The target is TsaE from Gammaproteobacteria, a protein involved in making the tRNA modification threonylcarbamoyladenosine. The site considered here consists mostly of loops, bordered by parts of helices and strands, and it mixes acidic side chains with hydrophobic ones.

Target sequence: MSEPEAFHTTTEAETLALGKKLAARLSDGGIVYLSGDLGVGKTTLVRGLLRALGFAGRVKSPSYGLIESYEVDGLAVHHLDLYRLGHGEEIAYLGLEDLIDEGTLLLIEWPERGEGWLPTADWLIHIDDHAGEGQRRIRLEANARSD

The binder was an antibody Fv, with residues numbered sequentially along the heavy and light chains rather than by an antibody scheme.

Starting sequences: VH: DVQLQESGPSLVKPSQTLSLTCSVTGDSISSKQWSWIRKFPGNRLEYMGYVFKDGITVYNPSLKSRISITRDTSKNQYYLDLNSVTTEDTATYYCANLRRHYWGQGTLVTVSA VL: DIVLTQSPATLSVTPGNSVSLSCRASQSVNGFLHWYQQKSHESPRLLIKYASTRLSGIPSRFRGRGRGTRFRLSINSVETEDFGMYFCQQSFERPVTFGGGTKLEIK

Predicted structure:
Amino acid sequence: MSEPEAFHTTTEAETLALGKKLAARLSDGGIVYLSGDLGVGKTTLVRGLLRALGFAGRVKSPSYGLIESYEVDGLAVHHLDLYRLGHGEEIAYLGLEDLIDEGTLLLIEWPERGEGWLPTADWLIHIDDHAGEGQRRIRLEANARSD
Amino acid sequence: DVQLQESGPSLVKPSQTLSLTCSVTGDSISSKQWSWIRKFPGNRLEYMGYVFKDGITVYNPSLKSRISITRDTSKNQYYLDLNSVTTEDTATYYCANLRRHYWGQGTLVTVSA
Amino acid sequence: DIVLTQSPATLSVTPGNSVSLSCRASQSVNGFLHWYQQKSHESPRLLIKYASTRLSGIPSRFRGRGRGTRFRLSINSVETEDFGMYFCQQSFERPVTFGGGTKLEIK
């Protein structure tokens, strides 16, 4: 029973701390889709996750290049932000297959911009603005969409 | 040195449940995805599904109503149950982890009256 | 489901010659295609991941290429230990699917 596990945060610090719980689920690698509206805290959650995995450096939002890459304790982490993606076919030129290895974690923001061009995710994370008062609801689920 | 070893019956009657065990040594099954794959006579391979922690499973839709994959982390084992088998389920069954490139030796299961 | 069609079904070759095996996907799998070798009485062995990346310990005579829907596995100067079955496998879309295989046999 893959029921979504839900978390609620009221501060940016709490969203960062949630990354610790996610790190235990994601430390073996995989493909993760991160969804939610602009400014809801997706990049903050990624920062928290990377720090919990052991990354001590500066975490940058992927901007013009679409990808920021890190190595953490033998795990390669690639953080993609497809917000500025013009067409899904542009993904074919990112060379994701050259980046992926047995110990690779691929974190993809705005995966809907790449629909049809991205490999199937192992995990889905959705963040929304709960009641619009700075509260966030973060839902984590294993992707079981092969019903 | 990770090793996967299938065990279970080599002969199952039609309409019964095919039940197999995969024993894993040299690594913990706790946080990894563990799969079952089968090879039919004629060399066709079929990915059946996997189990992950917290009871998370993903199954091939062609098998969804008949398949169950479970695990026991205290024994470092995971299991396949395939219900209502027919002779078309005769195959060599492999336990595997495709992400880590681990495969068992395979076990032939024949479904026959 | 994504169907992978391998050709030829059987390929007979004299050791020392080179061969190319084909895998065609029913829809694009981008670069998410992998090649396995399976010898008699053995489990499958991954040779090439993600179209072109050899796993550690795989001889350099094995080379993969392709993207999208058309992929090839080349074996330069086939050796006697290379005879057996070869399968392609895609990991782009669930369920994971395999090709029907190519049997590489001695001429």

All structures and binding effects described here were computed, not measured. The starting design could not be placed reliably on the target. It served as the first template, meaning the best design so far, from which each variant was made and against which it was judged.

The first variant swapped light arginine 94 to glycine in CDR-L3, and it came out behind in the prediction. Neither version had a dependable binding mode, so no particular contact could explain the difference. Glycine removes a positive charge and loosens the backbone, and either effect might have mattered. Light Arg94 stayed.

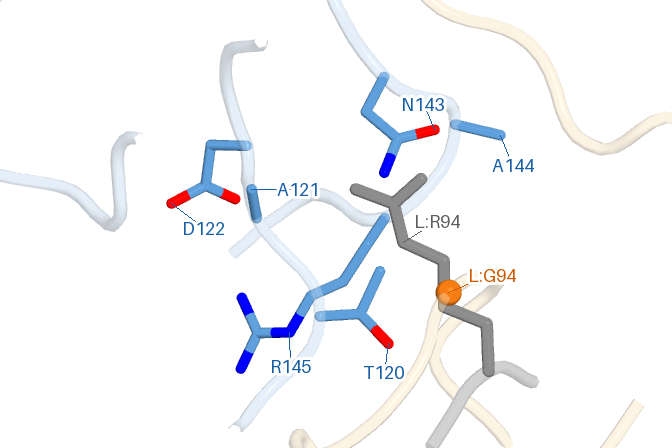
Light arginine 94 to glycine near target Thr120, Asp122 and Asn143, with the old side chain gray, the new one orange and target residues blue. Only one of the repeated predictions is pictured each time, with dashes for its possible hydrogen bonds; the description keeps to bonds found in a majority of the models.

Swapping heavy lysine 32 to arginine in CDR-H1 produced a large increase in predicted affinity. The Fv now settled into a defined position, with heavy Arg32 forming a salt bridge to the target's Asp28. Both side chains are positive, but arginine reaches slightly farther, and its flat guanidinium group pairs well with a carboxylate. That geometry may have helped anchor the complex. This variant became the template.

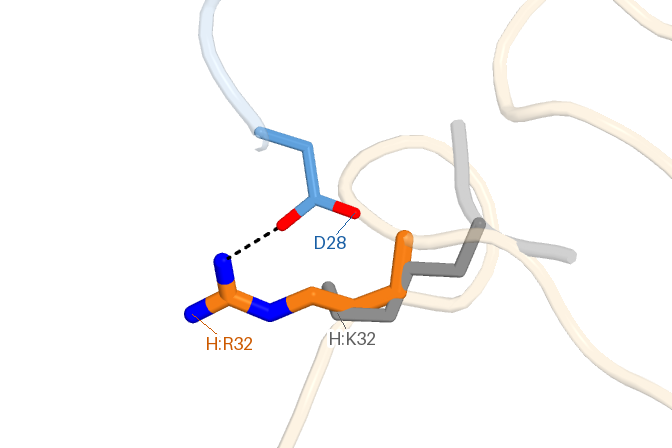
Heavy lysine 32 to arginine, shown with target Asp28.

The next variant combined heavy phenylalanine 52 to valine, heavy isoleucine 56 to asparagine, heavy arginine 100 to threonine and light glutamate 93 to aspartate. It fell far behind in the prediction and lost its defined position. In the template, heavy Phe52 and Ile56 of CDR-H2 had rested against the target's Trp123 and Ala142, with heavy Phe52 also meeting target Asp122. Heavy Arg100 of CDR-H3 had paired with target Asp28, while light Glu93 only grazed target Thr120. Losing hydrophobic surface and a salt bridge together was a plausible cause, though no single swap could be blamed.

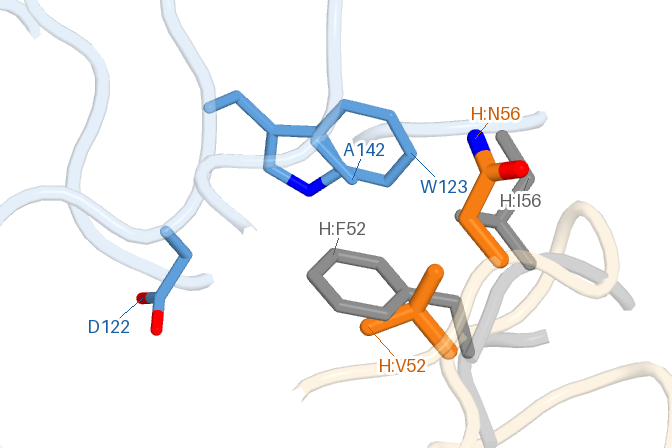
Heavy phenylalanine 52 to valine and isoleucine 56 to asparagine, with target Asp122, Trp123 and Ala142.

With light phenylalanine 92 to tyrosine in CDR-L3, predicted affinity decreased sharply, and the model could no longer place the Fv. Light Phe92 had nestled against the target's Trp117, Leu118 and Pro119, while its backbone hydrogen-bonded to target Thr120. Tyrosine adds only a hydroxyl, which suggests that this snug hydrophobic spot had no room or polar partner for one. The phenylalanine was retained.

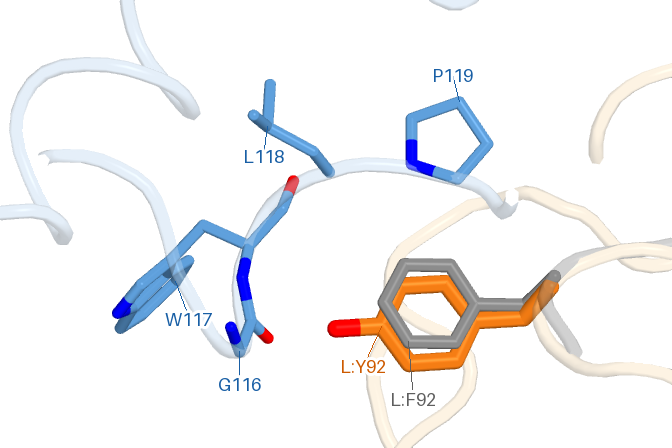
Light phenylalanine 92 to tyrosine, overlaid on the template's pose beside target Trp117, Leu118 and Pro119.

One position along, light glutamate 93 to arginine came out ahead in the prediction. Where glutamate had merely brushed the target's Thr120, arginine hydrogen-bonded to the backbone of target Gly116 and Leu118 and formed a salt bridge with target Asp147. Heavy His101 also gained contact with target Glu102. A long hydrogen-bond donor probably suited these carbonyls and the nearby acid better than another acid did. The swap was carried forward.

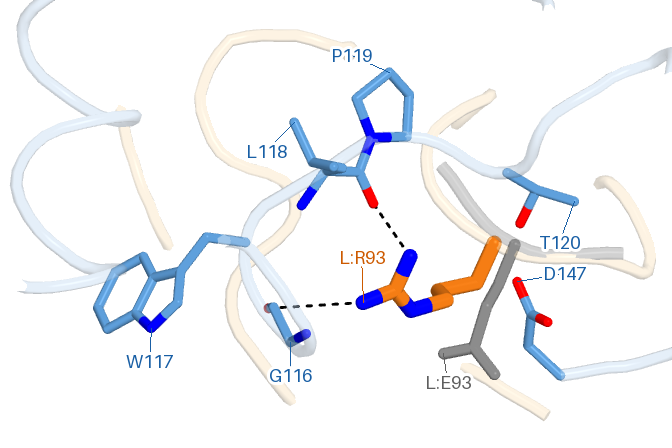
Light glutamate 93 to arginine, with target Gly116, Leu118, Thr120 and Asp147.

Heavy glutamine 33 to arginine in CDR-H1 decreased predicted affinity. Glutamine had hardly reached the target's Asp28, and arginine made a salt bridge to it, but CDR-H2 contacts shifted as well. Heavy Phe52 left target Asp122 and Ala142 for target Trp123, which heavy Ile56 also met. Heavy Lys53 traded its hydrogen bond to target Ser27 for contact with target Arg25. Since heavy Arg32, Arg99 and Arg100 already engaged that aspartate, another arginine may have added more crowding than attraction. The template was unchanged.

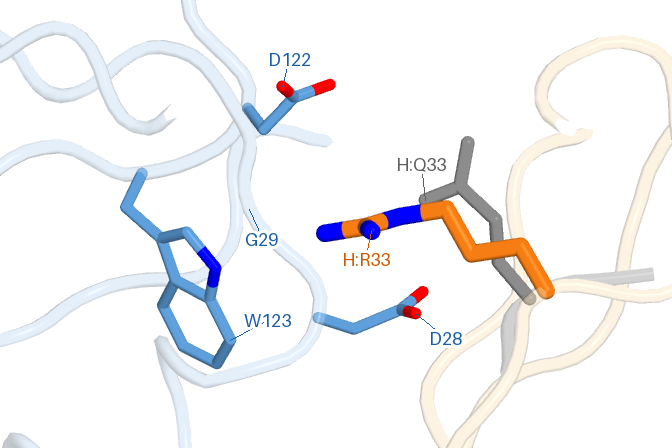
Heavy glutamine 33 to arginine, with target Asp28, Gly29, Asp122 and Trp123.

Heavy arginine 99 to leucine was then tried together with light glycine 31 to asparagine, light phenylalanine 32 to leucine and light tyrosine 50 to glutamate. The prediction put this variant far behind, with no reliable placement. Heavy Arg99 of CDR-H3 had been a hub, forming salt bridges with the target's Asp28 and Asp122, hydrogen-bonding to the backbone of target Asp28 and Gly29, and touching target Glu102. In CDR-L1, light Phe32 had covered target Ile100 and Pro119, and light Gly31 had skimmed target Glu97. Light Tyr50 of CDR-L2 had lain against target Glu97 and Ile100. Removing the hub, losing aromatic rings and putting an acid beside an acid could each have contributed.

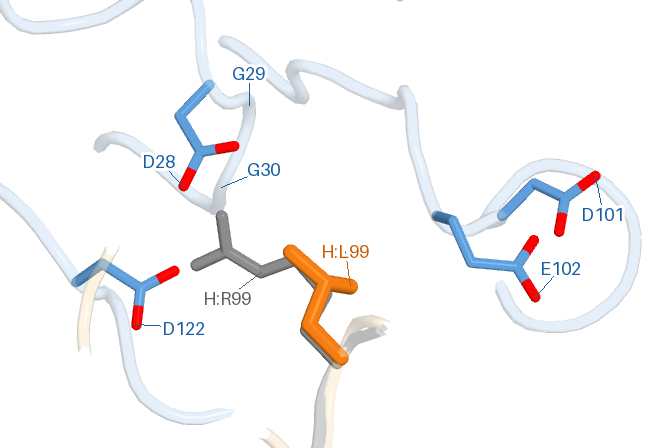
Heavy arginine 99 to leucine, overlaid on the template's pose with target Asp28, Gly29, Glu102 and Asp122.

On its own, light tyrosine 50 to phenylalanine left predicted affinity essentially level. The ring lay against the target's Glu97 and Ile100 just as before, so the hydroxyl appeared dispensable. The template kept tyrosine.

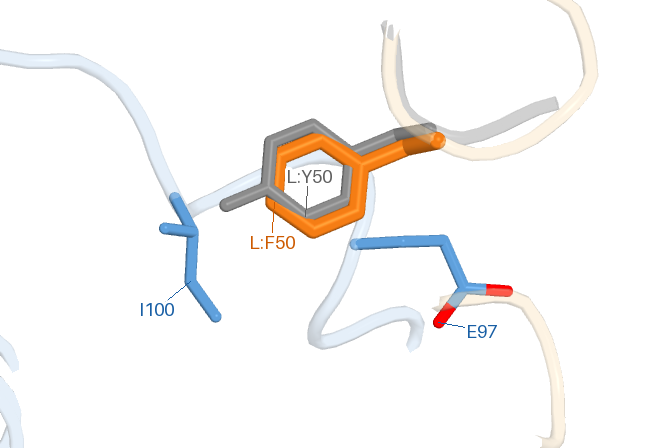
Light tyrosine 50 to phenylalanine, with target Glu97 and Ile100.

Another variant carried heavy arginine 99 to tyrosine, heavy arginine 100 to isoleucine, light tyrosine 50 to valine and light proline 95 to tyrosine. Predicted affinity dropped steeply, and no clear binding mode remained. CDR-H3 had lost the charges that paired with the target's Asp28 and Asp122, and CDR-L2 had lost its ring against target Glu97 and Ile100. Light Pro95 had scarcely met target Ser146, though it may have shaped CDR-L3. These effects could not be separated, and the swaps were discarded.

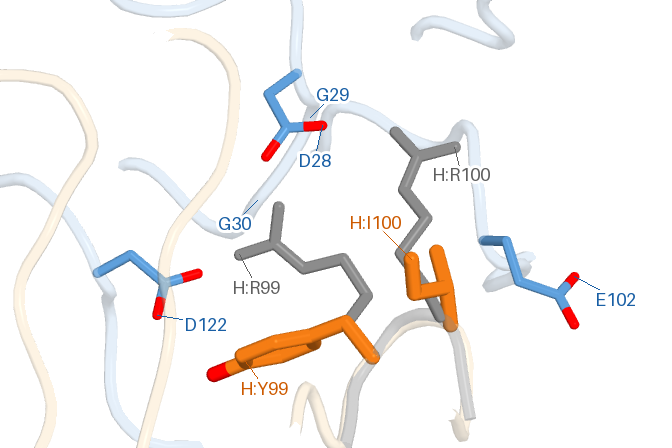
Heavy arginine 99 to tyrosine and arginine 100 to isoleucine, overlaid on the template's pose with target Asp28, Glu102 and Asp122.

Heavy phenylalanine 52 to glutamate finished about even with the template in the prediction. Phenylalanine had contacted the target's Asp122 and Ala142, whereas glutamate leaned on target Trp123, and heavy Lys53 picked up contact with target Arg25. The contacts did not explain why so different a side chain was tolerated, but a ring was apparently not essential here. The swap was not adopted.

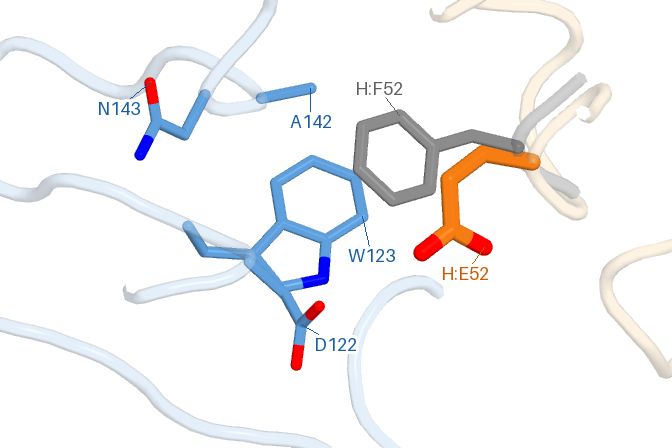
Heavy phenylalanine 52 to glutamate, with target Asp122, Trp123 and Ala142.

When light arginine 94 was swapped to glutamine, predicted affinity decreased. Arginine had stretched along the target's Thr120, Asn143 and Ser146, forming a salt bridge with target Asp122 and hydrogen bonds to the backbone of target Asn143 and Arg145. Glutamine kept the contact with target Thr120 and hydrogen-bonded through its backbone to target Ser146. Elsewhere, heavy Phe52 and Ile56 met target Trp123, while heavy Ile56 left target Ala142 and heavy Pro61 left target Ser146. A shorter, neutral side chain seemed unable to replace arginine's network, so arginine stayed.

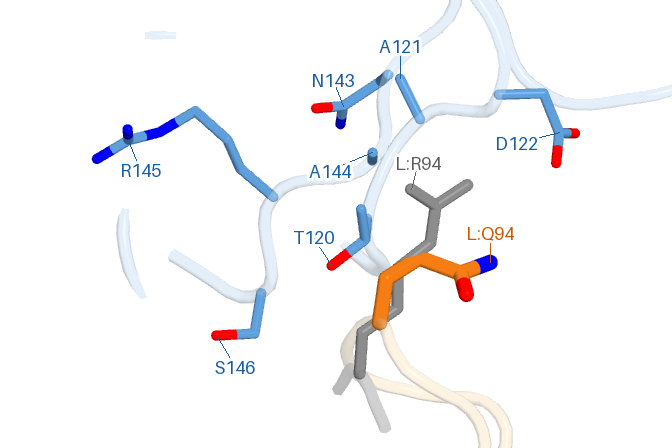
Light arginine 94 to glutamine, with target Thr120, Asp122, Asn143, Arg145 and Ser146.

Light arginine 94 to glutamate came out far behind in the prediction. The Fv had no trustworthy placement, but in the template's arrangement the new carboxylate would have faced the target's Asp122 and backbone carbonyls, where repulsion was likely. Together with the glycine and glutamine results, this pointed to a preference for a long, positive hydrogen-bond donor.

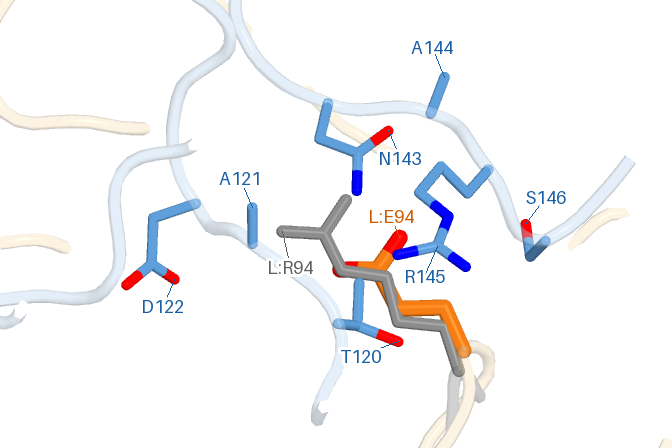
Light arginine 94 to glutamate, with target Thr120, Asp122, Asn143 and Arg145.

A further combination joined heavy lysine 53 to valine, light asparagine 30 to histidine, light tyrosine 50 to phenylalanine and light serine 91 to aspartate. Predicted affinity increased. Heavy Lys53 had hydrogen-bonded to the target's Ser27 and the backbone of target Ala24, whereas valine rested on target Arg25. Light Asn30 had bonded to the backbone of target Trp117, whereas histidine lay against that residue and bonded to the backbone of target Gly116. Light Phe50 preserved its contacts, and light position 91 made no lasting contact in either form.

Elsewhere, light Arg94 gained a backbone hydrogen bond with target Asp147, and heavy His101 let go of target Glu102. The light 50 swap had been neutral alone, so the gain probably involved the others, but none was isolated. All four entered the template.

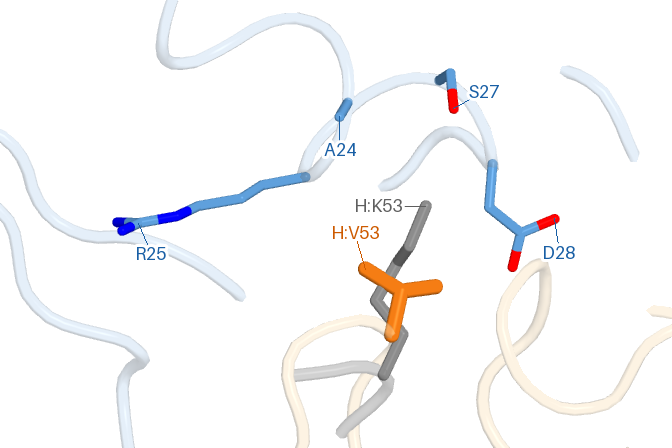
Heavy lysine 53 to valine, with target Ala24, Arg25 and Ser27.

From there, light phenylalanine 50 to methionine caused a large decrease in predicted affinity. Methionine still touched the target's Glu97 but no longer target Ile100, and light Arg94 lost its backbone bond with target Asp147. A flexible chain seemed a poor substitute for a broad, flat ring, and the swap was dropped.

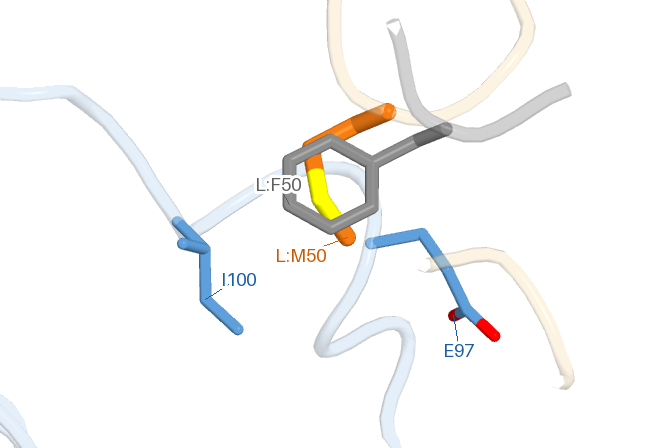
Light phenylalanine 50 to methionine, with target Glu97 and Ile100.

Light phenylalanine 50 to isoleucine landed far behind in the prediction. It too kept the target's Glu97 and lost target Ile100. In addition, heavy Arg99 lost its hydrogen bond to the backbone of target Asp28 and its contact with target Glu102, and light Lys49 lost a salt bridge to that glutamate. Hydrophobicity alone was apparently insufficient, since only tyrosine and phenylalanine had been seen to span both target residues. Light Phe50 remained.

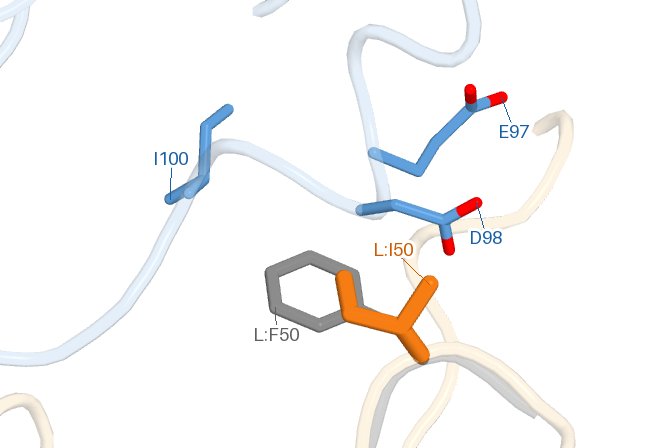
Light phenylalanine 50 to isoleucine, with target Glu97, Asp98 and Ile100.

In CDR-H2, heavy tyrosine 50 to phenylalanine came out ahead in the prediction. Tyrosine had only grazed the target's Asp122, and phenylalanine made no persistent target contact, so the benefit was probably indirect. Heavy Phe52 gained contact with target Asn143, heavy Val53 with target Trp123, and heavy Arg100 hydrogen-bonded to the backbone of target Asp28. Meanwhile, light Arg94 gave up its salt bridge to target Asp122 and its contacts with target Ser146 and Asp147. Removing the hydroxyl may have let the heavy chain seat better. This variant became the template.

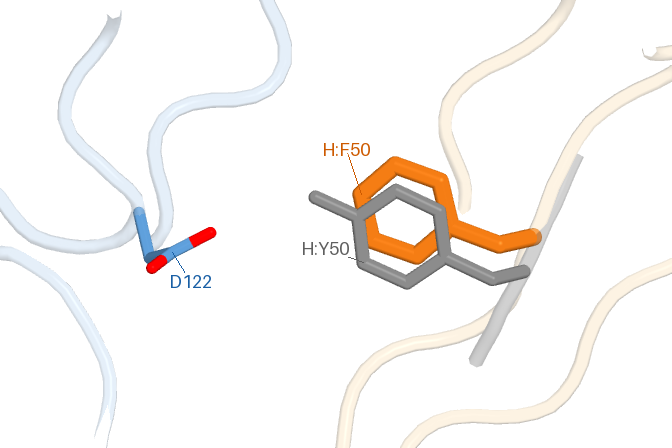
Heavy tyrosine 50 to phenylalanine, with target Asp122.

Heavy phenylalanine 52 to tryptophan was combined with heavy valine 53 to isoleucine, light glycine 31 to histidine and light phenylalanine 92 to serine. Predicted affinity decreased greatly, and the placement became uncertain. Heavy Phe52 had contacted the target's Asp122, Trp123, Ala142 and Asn143, heavy Val53 had met target Trp123, and light Gly31 had lightly touched target Glu97. All three positions grew bulkier, while serine removed the ring that had fitted against target Trp117, Leu118 and Pro119. The earlier sensitivity of light position 92 made it a suspect, though not a proven cause.

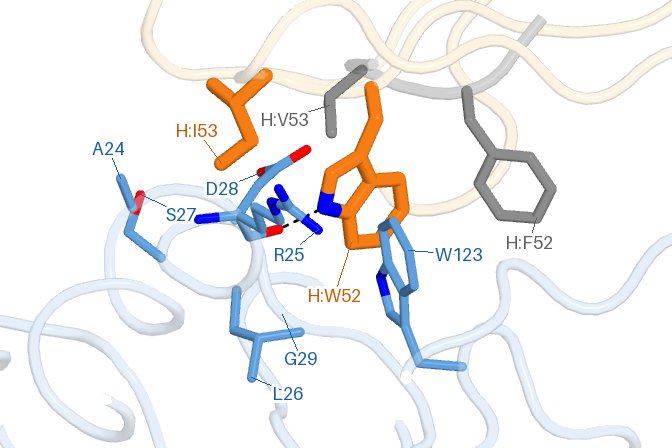
Heavy phenylalanine 52 to tryptophan and valine 53 to isoleucine, with target Arg25, Asp28 and Trp123.

The best design overall was therefore the template that gained heavy Phe50. It also carried heavy Arg32 and Val53 and light His30, Phe50, Asp91 and Arg93. It came out far ahead of the start in the prediction, with a confidently modelled interface.

Final sequences: VH: DVQLQESGPSLVKPSQTLSLTCSVTGDSISSRQWSWIRKFPGNRLEYMGFVFVDGITVYNPSLKSRISITRDTSKNQYYLDLNSVTTEDTATYYCANLRRHYWGQGTLVTVSA VL: DIVLTQSPATLSVTPGNSVSLSCRASQSVHGFLHWYQQKSHESPRLLIKFASTRLSGIPSRFRGRGRGTRFRLSINSVETEDFGMYFCQQDFRRPVTFGGGTKLEIK

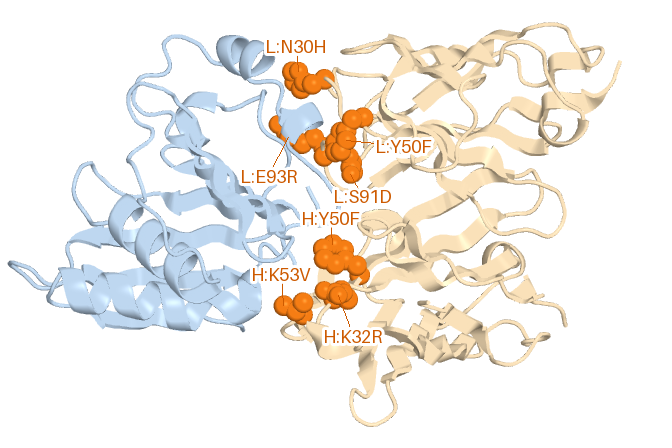
The final complex, with the target pale blue, the binder pale orange and side chains that differ from the start as orange spheres.

For this target, the predictions favored positive side chains placed against its acidic residues and exposed backbone. Heavy Arg32, Arg99 and Arg100 converged on target Asp28, with heavy Arg99 also reaching target Asp122. Light Arg93 bonded to the backbone of target Leu118, and light Arg94 to that of target Asn143 and Arg145. Light framework residues Lys49 and Arg67 paired with target Asp101 and Glu97, although neither was varied.

The predictions also favored rings over the hydrophobic patches: phenylalanine at light 92 against target Trp117, Leu118 and Pro119, and phenylalanine or tyrosine at light 50 across target Glu97 and Ile100. Light His30 and Phe32 added to this surface but were never tested alone. Heavy CDR-H2 covered target Trp123 and Ala142, tolerating glutamate at heavy 52 and doing better with phenylalanine than tyrosine at heavy 50. The changes to avoid, by the same predictions, were a hydroxyl on the ring at light 92, an aliphatic side chain at light 50, a neutral or especially an acidic residue at light 94, and an extra arginine at heavy 33.